User: How does a nanobody grip a site made mostly of loops, where greasy side chains lie among charged groups and backbone that needs hydrogen-bond partners? The target is the ribonuclease P protein component from Campylobacterales.

Target sequence: MITLKSKKDFDIVYKSPKKWHNPYFILFFKENLKSSRIGFCVSKKVGNAVCRNFVKRRLRNLYRNSMSNLISGDMVLLAKSGLDKAPYSTLQSSYNHALMRLKLLQTG

Starting nanobody: QLQLVESGGGLVQAGGSMRLSCAASGSISIYQMGWHRQAPGKQRELVAAIRNGVIADYDSVKGRFTISRDNTKNTVYLQMNSLKVEDTAVYYCARYVGGQTNYFYWGQGTQVTVSS

A model of the two together, with the target as the first chain:
């Protein structure tokens, strides 16, 4: 899994008009035909280290399961408080809805 | 299974132009397509890519190469202008698979040789 590393890389994605809000996270996407990378933003406001690691693992799984169907580009998933308490099936549905609304899937 | 067949390569004088074609056995309309090249002793490098009219420019060819496609013919083109000896390579057509994977479907390549 290739990740965004620099603040500059995150800032470029944050400025993209392709963004989607839901109760659990914000999805940002910047189309880039040269590379596909992922960034996870989980601030200390989300919880303690155990909670933040759990949240990051959940977001990583959402991205990993979609990777083969995504268009090329850089994504940032910004966690909101409460993500750790949602059923995973709810997170998966919210993620899939965001992908569909932003037209990030290669299948049409 | 998707098949990609490149054509249009050959010998060209420096400063000249050449158009490569890539015929696909299936629809390409919703996919990212690209051209890569591999010079002797070098790694394969991406030189142009296209998706839904979005085109990526690549520093190695400095706007001398133009990618286009005809979705009705399932064909991708590479127009190469102001050719240099350094552009001598095998050129490969590719379809992007998705995510963080590189291009998955490759053609067999077409040789372009630029003579001084």
């Amino acid at each position: 899994m290739i990740t965004l590393k620099s603040k500059k890389d995150f800032d470029i994605v944050y400025k993209s008009p392709k963004k989607w809000h839901n109760p659990y996270f914000i999805l940002f996407f910047k189309e880039n035909l040269k590379s596909s990378r992922i960034g996870f933003c989980v601030s200390k406001k989300v919880g303690n280290a155990v909670c933040r690691n759990f949240v990051k693992r959940r977001l990583r799984n959402l991205y990993r399961n979609s990777m083969s169907n995504l268009i090329s580009g850089d994504m940032v998933l910004l966690a909101k408080s409460g993500l750790d308490k949602a059923p995973y099936s709810t997170l998966q549905s919210s993620y899939n809805h965001a992908l569909m609304r932003l037209k990030l899937l290669q299948t049409g | 299974q998707l098949q990609l067949v490149e054509s249009g390569g050959g010998l060209v004088q420096a400063g000249g132009s050449m158009r490569l074609s890539c015929a696909a056995s299936g629809s390409i309309s919703i996919y990212q397509m690209g051209w890569h090249r591999q010079a002797p002793g070098k790694q394969r490098e991406l030189v142009a890519a296209i998706r839904n009219g979005v085109i990526a420019d690549y520093d190695s060819v400095k706007g001398r190469f133009t990618i286009s496609r005809d979705n009705t013919k399932n064909t991708v083109y590479l127009q190469m202008n102001s050719l240099k000896v350094e552009d001598t390579a095998v050129y490969y057509c590719a379809r992007y698979v998705g995510g963080q994977t590189n291009y998955f479907y490759w053609g067999q390549g077409t040789q372009v040789t630029v003579s001084s």

Expert: It has to cover the nonpolar patches while leaving the polar groups paired, either with itself or with water. Every structure here is predicted, and every verdict on binding is computed from those models rather than measured. Numbering runs sequentially along each chain, not by an antibody scheme. Each round makes replacements in the baseline, the best design so far.

User: The first round is D57F+Y96F. Binder Asp57 in CDR2 hydrogen-bonds through its backbone to target Lys34, while Tyr96 in CDR3 hydrogen-bonds to target Ser36 and rests against Ile71 and Ser72. What happens?

Expert: Computed binding goes up, and this becomes the baseline. Phe57 keeps the backbone bond. Phe96 retains only the contact with target Ser72, and binder Gly99 loses a backbone bond to target Leu70. These contacts do not explain the gain, and neither replacement can be credited alone.

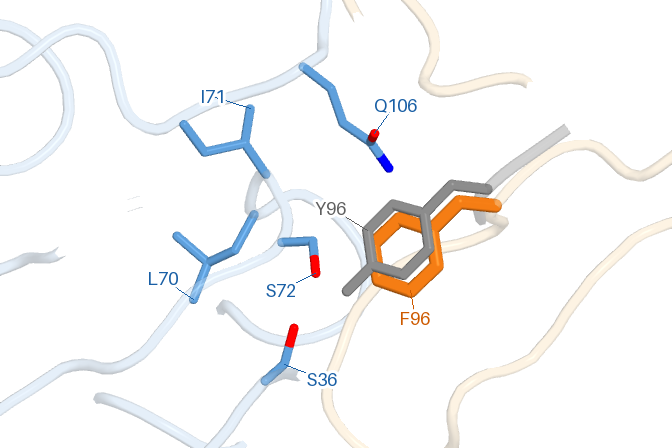
Y96F near target Ser36, Ile71 and Ser72, with the old side chain gray, the new one orange and target residues blue. The close-ups each come from a single predicted structure, whose polar contacts are dashed; a bond that most other predictions lack is treated as absent in the text.

User: What about A49T? This CDR2 alanine sits against target Leu33.

Expert: The predicted effect is negative, so Ala49 stays. The variant has no reliable modelled placement. Threonine's branched, partly polar side chain may fit poorly where a methyl group meets leucine.

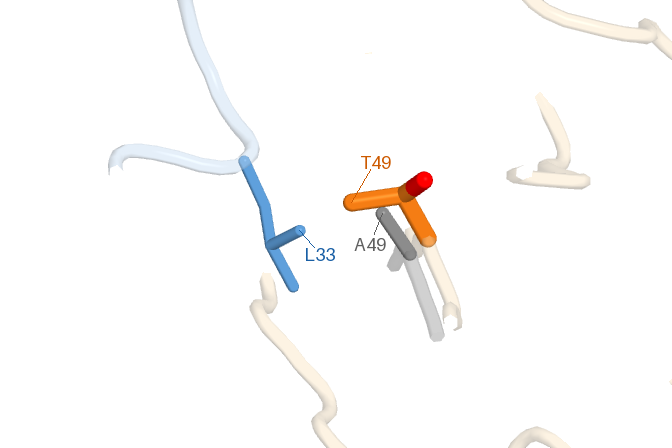
A49T beside target Leu33.

User: And G98R+Q100G in CDR3? Gly98 grazes target Met67, Ser68, Leu70 and Gln106. Binder Gln100 contacts target Met1, Ile2, Ser36, Tyr63 and Met67, hydrogen-bonding to Tyr63 and the Ile2 backbone.

Expert: The pair is predicted to diminish binding and is dropped. The complex's geometry is uncertain. Added bulk at 98, the missing glutamine side chain at 100, or both could be responsible.

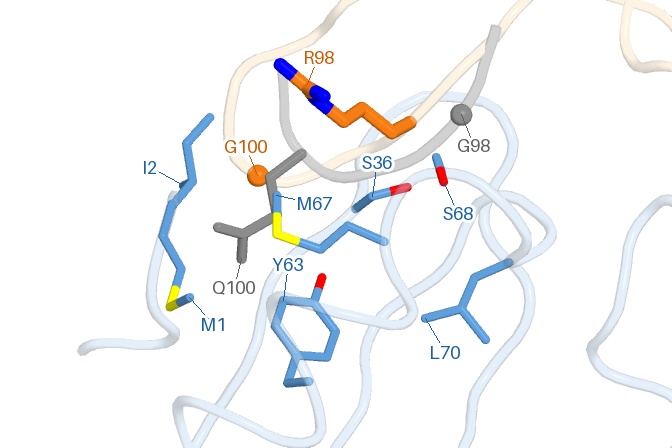
G98R+Q100G among target Ile2, Tyr63, Met67 and Ser68.

User: In CDR1, Gln32 lies against target Leu33 and hydrogen-bonds to its backbone. How does Q32Y fare?

Expert: It gives a large predicted loss, and Gln32 is kept. No dependable arrangement emerges, but a rigid aromatic ring probably cannot reproduce the slender amide's approach to that backbone.

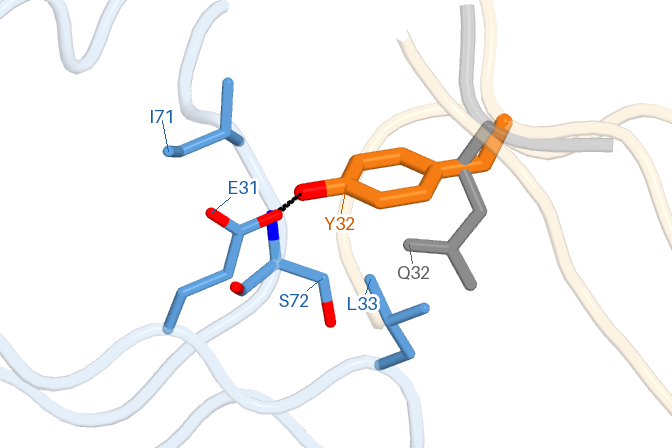
Q32Y near target Glu31, Leu33 and Ile71.

User: Arg51 in CDR2 forms a salt bridge with target Glu31 and touches Leu33 and Ile71. What does R51I do?

Expert: Computed binding goes down sharply, leaving the baseline unchanged. The variant cannot be placed with confidence. Isoleucine is nonpolar and shorter, so losing the charge pair and arginine's reach is a likely cause.

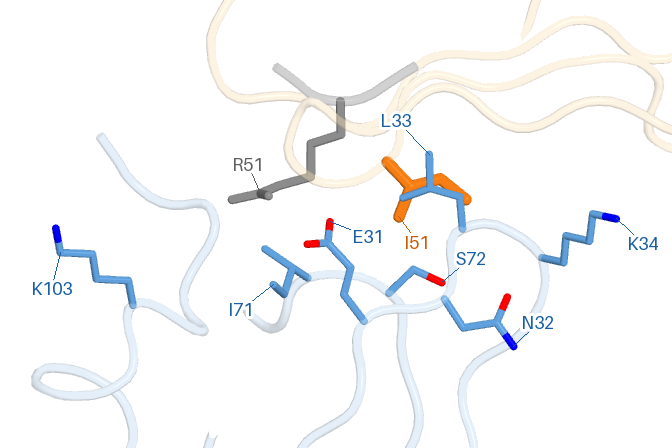
R51I laid onto the earlier design's pose, near target Glu31, Leu33 and Ile71.

User: What about I30L in CDR1, where isoleucine leans on target Thr107?

Expert: Predicted binding is essentially unchanged, so the baseline keeps Ile30. Leucine also meets target Thr107, and binder Tyr31 picks up a contact with target Gly108. The two isomers seem to do much the same job.

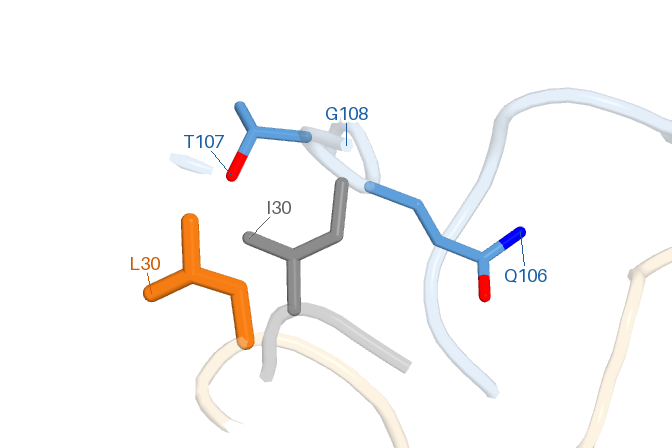
I30L beside target Gln106, Thr107 and Gly108.

User: Its CDR1 neighbour Tyr31 only brushes target Gln106. How does Y31L turn out?

Expert: The variant is predicted to bind far more weakly and is set aside. Its position on the target is unresolved. Such a light contact does not explain the loss, though the ring might support the loop's shape.

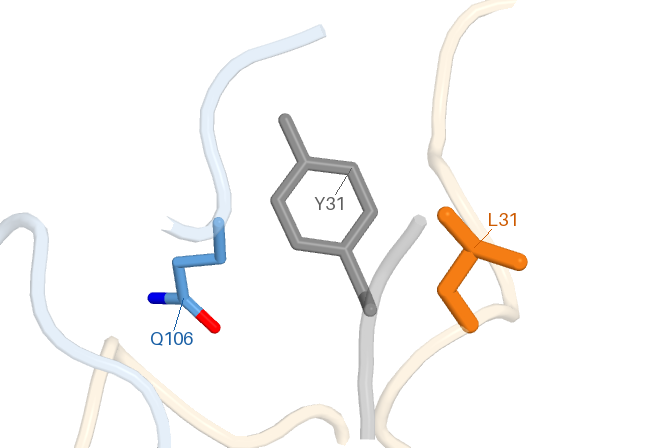
Y31L laid onto the earlier design's pose, beside target Gln106.

User: What does G98R do alone, at the glycine that skims target Met67, Ser68, Leu70 and Gln106?

Expert: The predicted effect is strongly negative, so Gly98 remains. There is no trustworthy model of the contacts, but this replacement is unfavourable even with binder Gln100 intact. CDR3 may need glycine's small size or backbone freedom here.

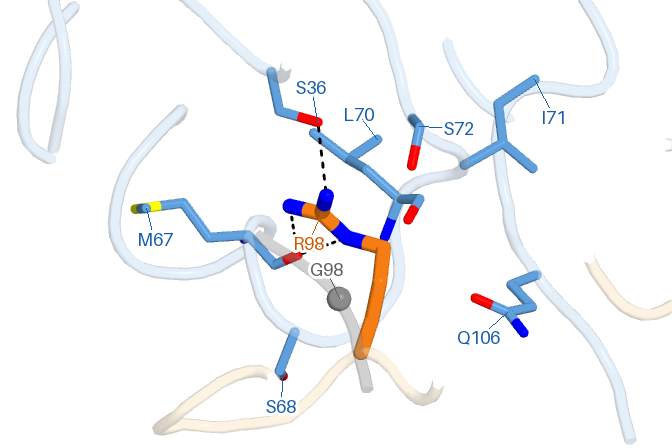
G98R near target Met67, Ser68, Leu70 and Gln106.

User: Consider I50V+F96Y. Ile50 in CDR2 has marginal contact with target Leu33, and binder Phe96 rests on target Ser72.

Expert: That is a predicted loss, and neither replacement carries forward. The binding geometry is unclear. The result would fit a preference for phenylalanine over tyrosine at 96, but shortening binder Ile50 could also account for it.

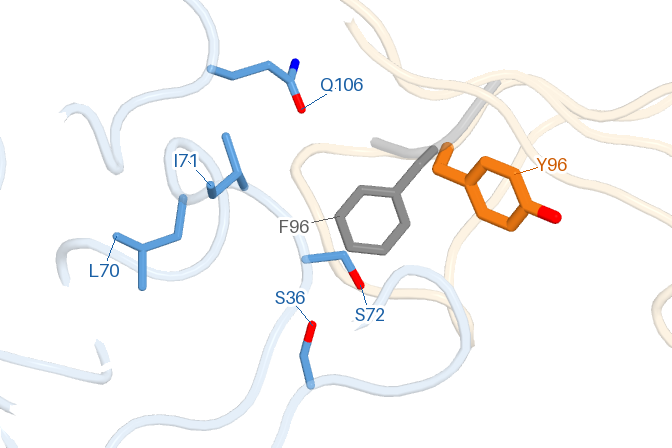
F96Y near target Ser36, Ile71 and Ser72.

User: What if I30N puts an amide in place of the isoleucine touching target Thr107?

Expert: It is predicted to boost binding, and Asn30 joins the baseline. It makes only glancing contact with target Leu105, Gln106 and Thr107. A small polar group may suit this loop better than isoleucine or leucine, although these contacts do not establish why.

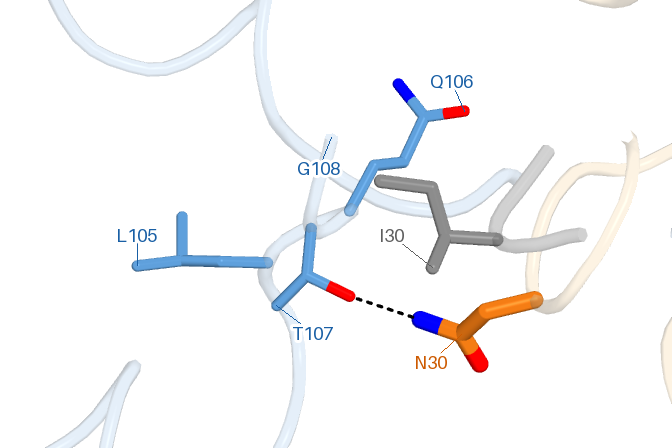
I30N beside target Leu105, Gln106 and Thr107.

User: On this baseline, how does Q32Y fare, again replacing the glutamine bonded to the backbone of target Leu33?

Expert: Computed binding goes down steeply, so Gln32 stays. Again no convincing complex emerges, suggesting that binder Asn30 does not relieve the need for the glutamine's fit.

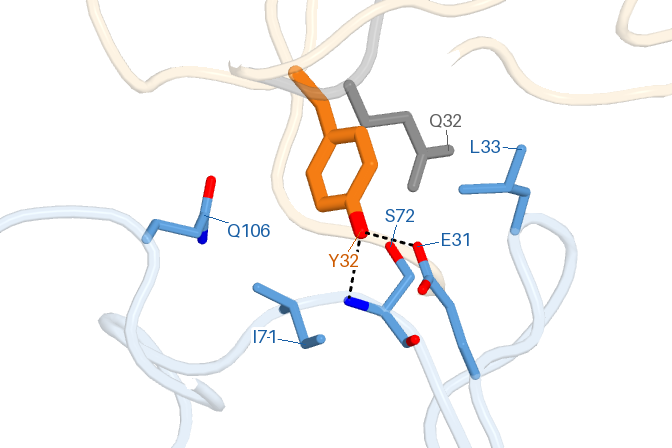
Q32Y near target Leu33, Ser72 and Gln106.

User: And Q32Y+T101G? Besides that glutamine at target Leu33, it changes a CDR3 threonine that just reaches target Ser35.

Expert: The predicted loss is large, and the baseline stands. The variant's placement is uncertain. Q32Y alone is enough for a loss of this kind, and any flexibility from Gly101 fails to rescue it.

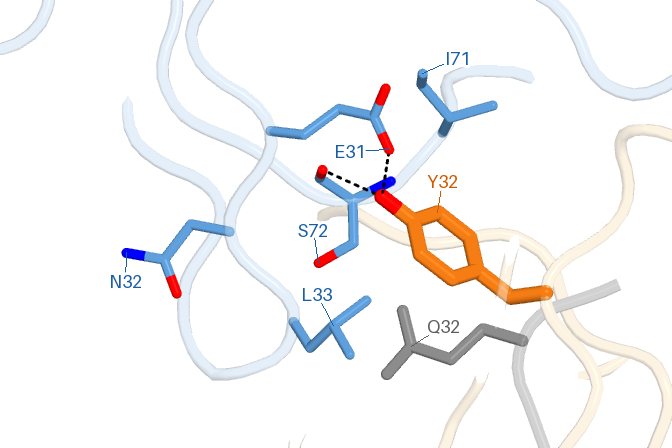
Q32Y near target Glu31, Asn32 and Leu33.

User: What about Q100G+T101G? Binder Gln100 hydrogen-bonds to target Tyr63 and the backbones of Ile2 and Ser36, and also touches Met1 and Met67. Binder Thr101 grazes target Ser35.

Expert: This design is predicted to bind more weakly and is not kept. Gly100 only skims target Ser36 and Met67, and binder Gly101 has no consistent partner. Losing the glutamine's network is the likeliest reason, though the added glycines could also loosen the loop.

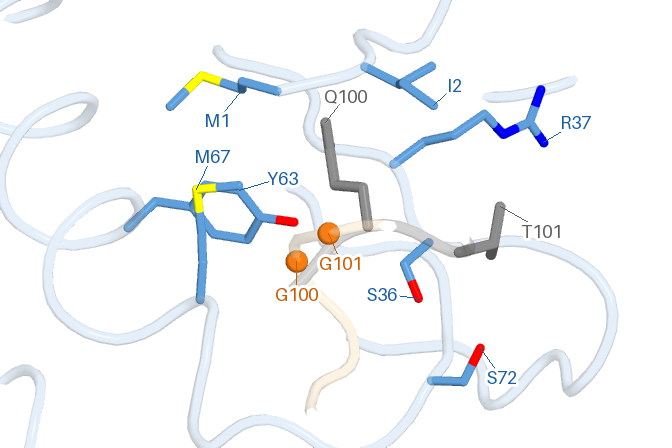
Q100G+T101G among target Ile2, Ser36, Tyr63 and Met67.

User: With Asn30 in the binder, what does A49T do to the alanine facing target Leu33?

Expert: It is predicted to diminish binding greatly, so alanine is retained. The models again settle on no clear arrangement. Losses on both baselines suggest there is little room here.

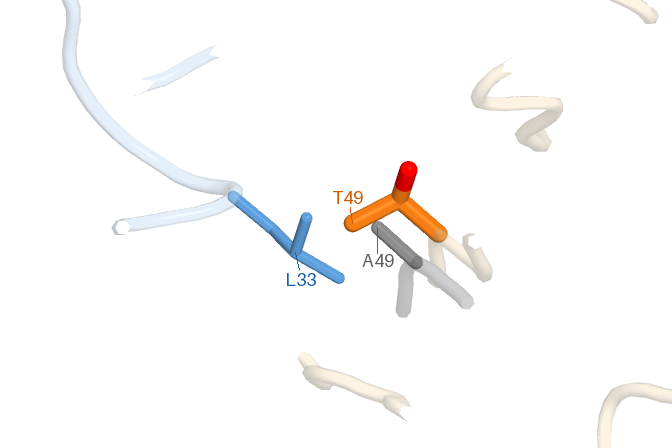
A49T next to target Leu33.

User: How about V97L+G99Y in CDR3? Both old residues hydrogen-bond through their backbones, Val97 to target Gln106 and Gly99 to the backbone of target Met67.

Expert: The predicted effect is negative, and the pair is dropped. Leu97 keeps its bond. Tyr99 instead bonds to the backbone of target Leu33 and lies along Leu33 through Ser36, as well as Ser72. Binder Asp59 gains a salt bridge to target Lys34, and binder Tyr31 and Thr101 reach target Thr107 and Ser68, respectively. However, the bond to target Met67 is gone, and binder Gln100 no longer nestles against target Ser36. The added contacts may not repay the disturbance to CDR3's fit.

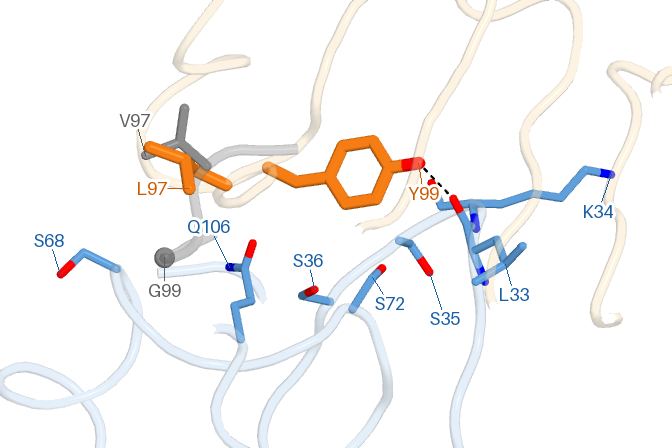
V97L+G99Y with the old binder laid onto the new pose, near target Leu33, Ser36 and Gln106.

User: What happens with R51L, at the arginine that pairs with target Glu31 and touches Leu33 and Ile71?

Expert: There is a large predicted loss, so Arg51 stays. The nanobody is modelled in a different orientation, with Leu51 against target Met100. Together with R51I, this suggests that hydrocarbon alone cannot stand in for the salt bridge.

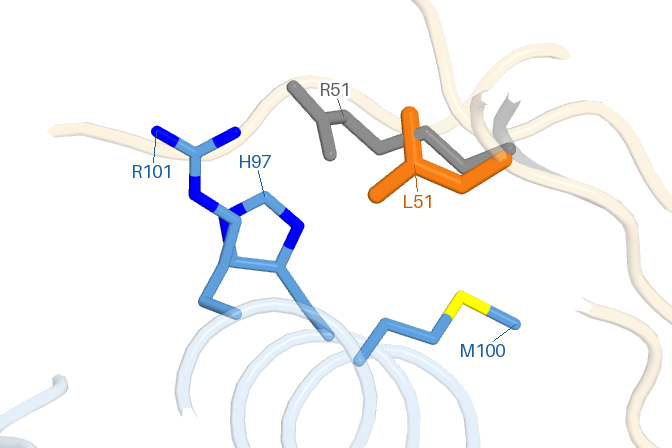
R51L with the old binder laid onto the new pose, near target His97, Met100 and Arg101.

User: And I50N, at the CDR2 isoleucine that hardly meets target Leu33?

Expert: Computed binding goes down, and Ile50 is kept. Asparagine makes the same faint contact, so the interface offers no explanation. Isoleucine may help support CDR2 from within the nanobody.

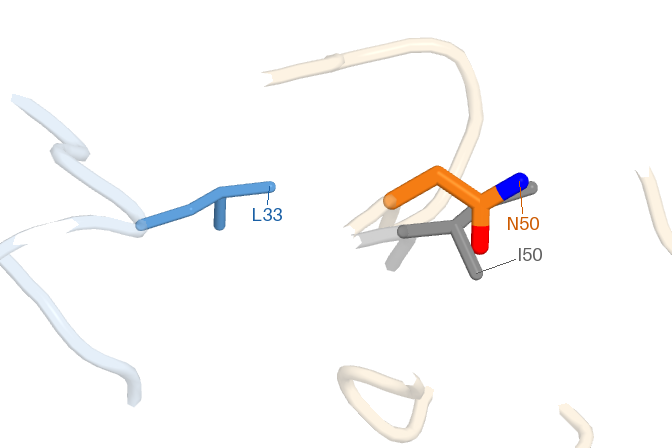
I50N near target Leu33.

User: What does F96R do, replacing the CDR3 ring that rests on target Ser72?

Expert: It brings a predicted gain and enters the baseline. Arg96 still touches target Ser72 and adds hydrogen bonds to Gln106 and the Leu70 backbone. Binder Tyr31 gains contact with target Thr107, and binder Val54 with target Glu31. Arginine's long, flexible side chain probably reaches acceptors that neither aromatic residue engages.

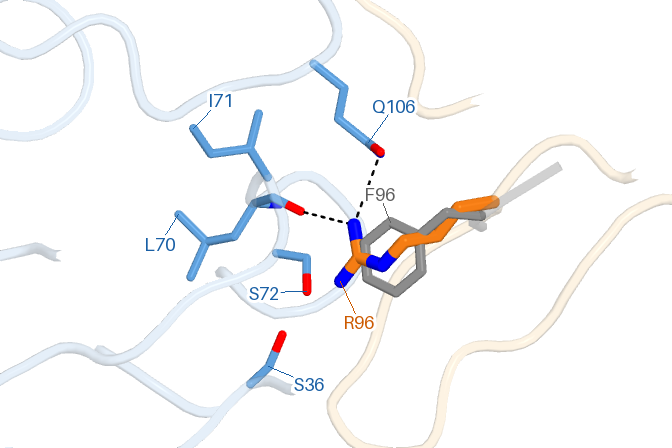
F96R among target Leu70, Ser72 and Gln106.

User: How does V54I+Q100Y fare? Val54 in CDR2 touches target Glu31 and Leu33. Binder Gln100 bonds to target Ile2, Ser36 and Tyr63 and contacts Met1 and Met67.

Expert: It is predicted to bind much more weakly, so the baseline holds. Ile54 keeps valine's contacts, but Tyr100 loses the glutamine's hydrogen bonds and lies against only target Met67 and Ser68. Binder Asn30 loses the bonds it makes in the baseline to the backbones of target Leu105 and Gln106, and binder Arg96 loses its bond to target Gln106. Q100Y looks the likelier cause, though it is not isolated.

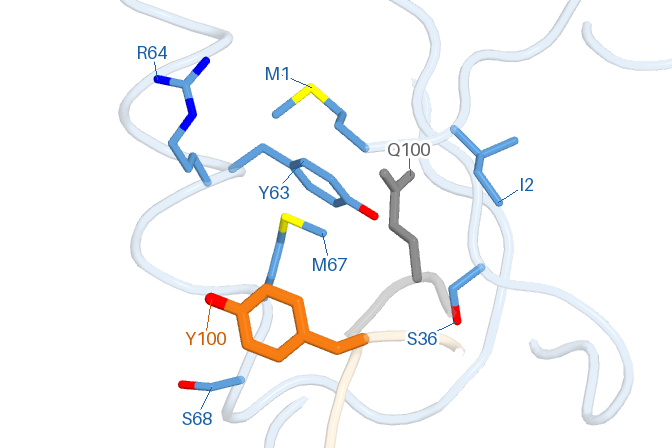
Q100Y among target Ile2, Tyr63, Met67 and Ser68.

User: Which design ranks best overall?

Expert: The one carrying I30N+D57F+Y96R relative to the start. It is predicted to bind far more tightly than the starting nanobody, and its interface is modelled with confidence.

Its sequence: QLQLVESGGGLVQAGGSMRLSCAASGSISNYQMGWHRQAPGKQRELVAAIRNGVIAFYDSVKGRFTISRDNTKNTVYLQMNSLKVEDTAVYYCARRVGGQTNYFYWGQGTQVTVSS

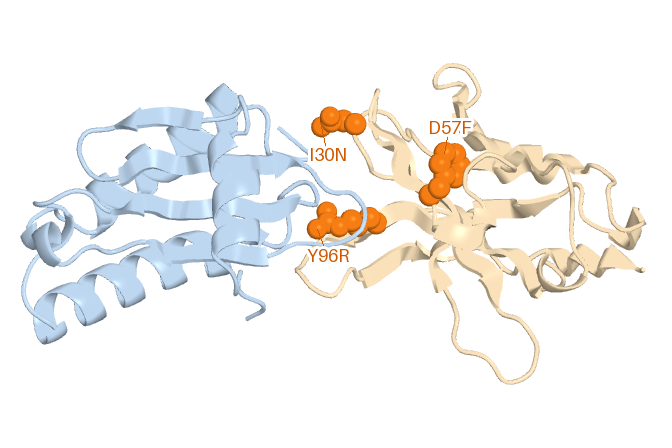
The whole final complex, with the target pale blue, the binder pale orange and side chains that differ from the start as orange spheres.

User: So what does this target want from a binder?

Expert: Around target Glu31 and Leu33, the predictions favor a positive charge from binder Arg51, a slim amide from Gln32 and a small side chain at Ala49. Binder Val54 and Ala56 add nonpolar contact, while position 57 bonds to target Lys34 through its backbone.

In CDR3, they favor a long hydrogen-bond donor at 96 and glycine at 98. The best design also keeps backbone bonds from Val97 and Gly99, with Gln100 linking target Ile2, Ser36 and Tyr63, although those binder positions change only in paired replacements. In CDR1, a small polar Asn30 is preferred beside the backbone of target Leu105 and Gln106.

The predictions argue against aliphatic replacements at binder position 51, extra bulk at 32, 49 or 98, and designs that give up Gln100. They also favor keeping Tyr31 and Ile50, a reminder that a residue with little direct contact may still matter.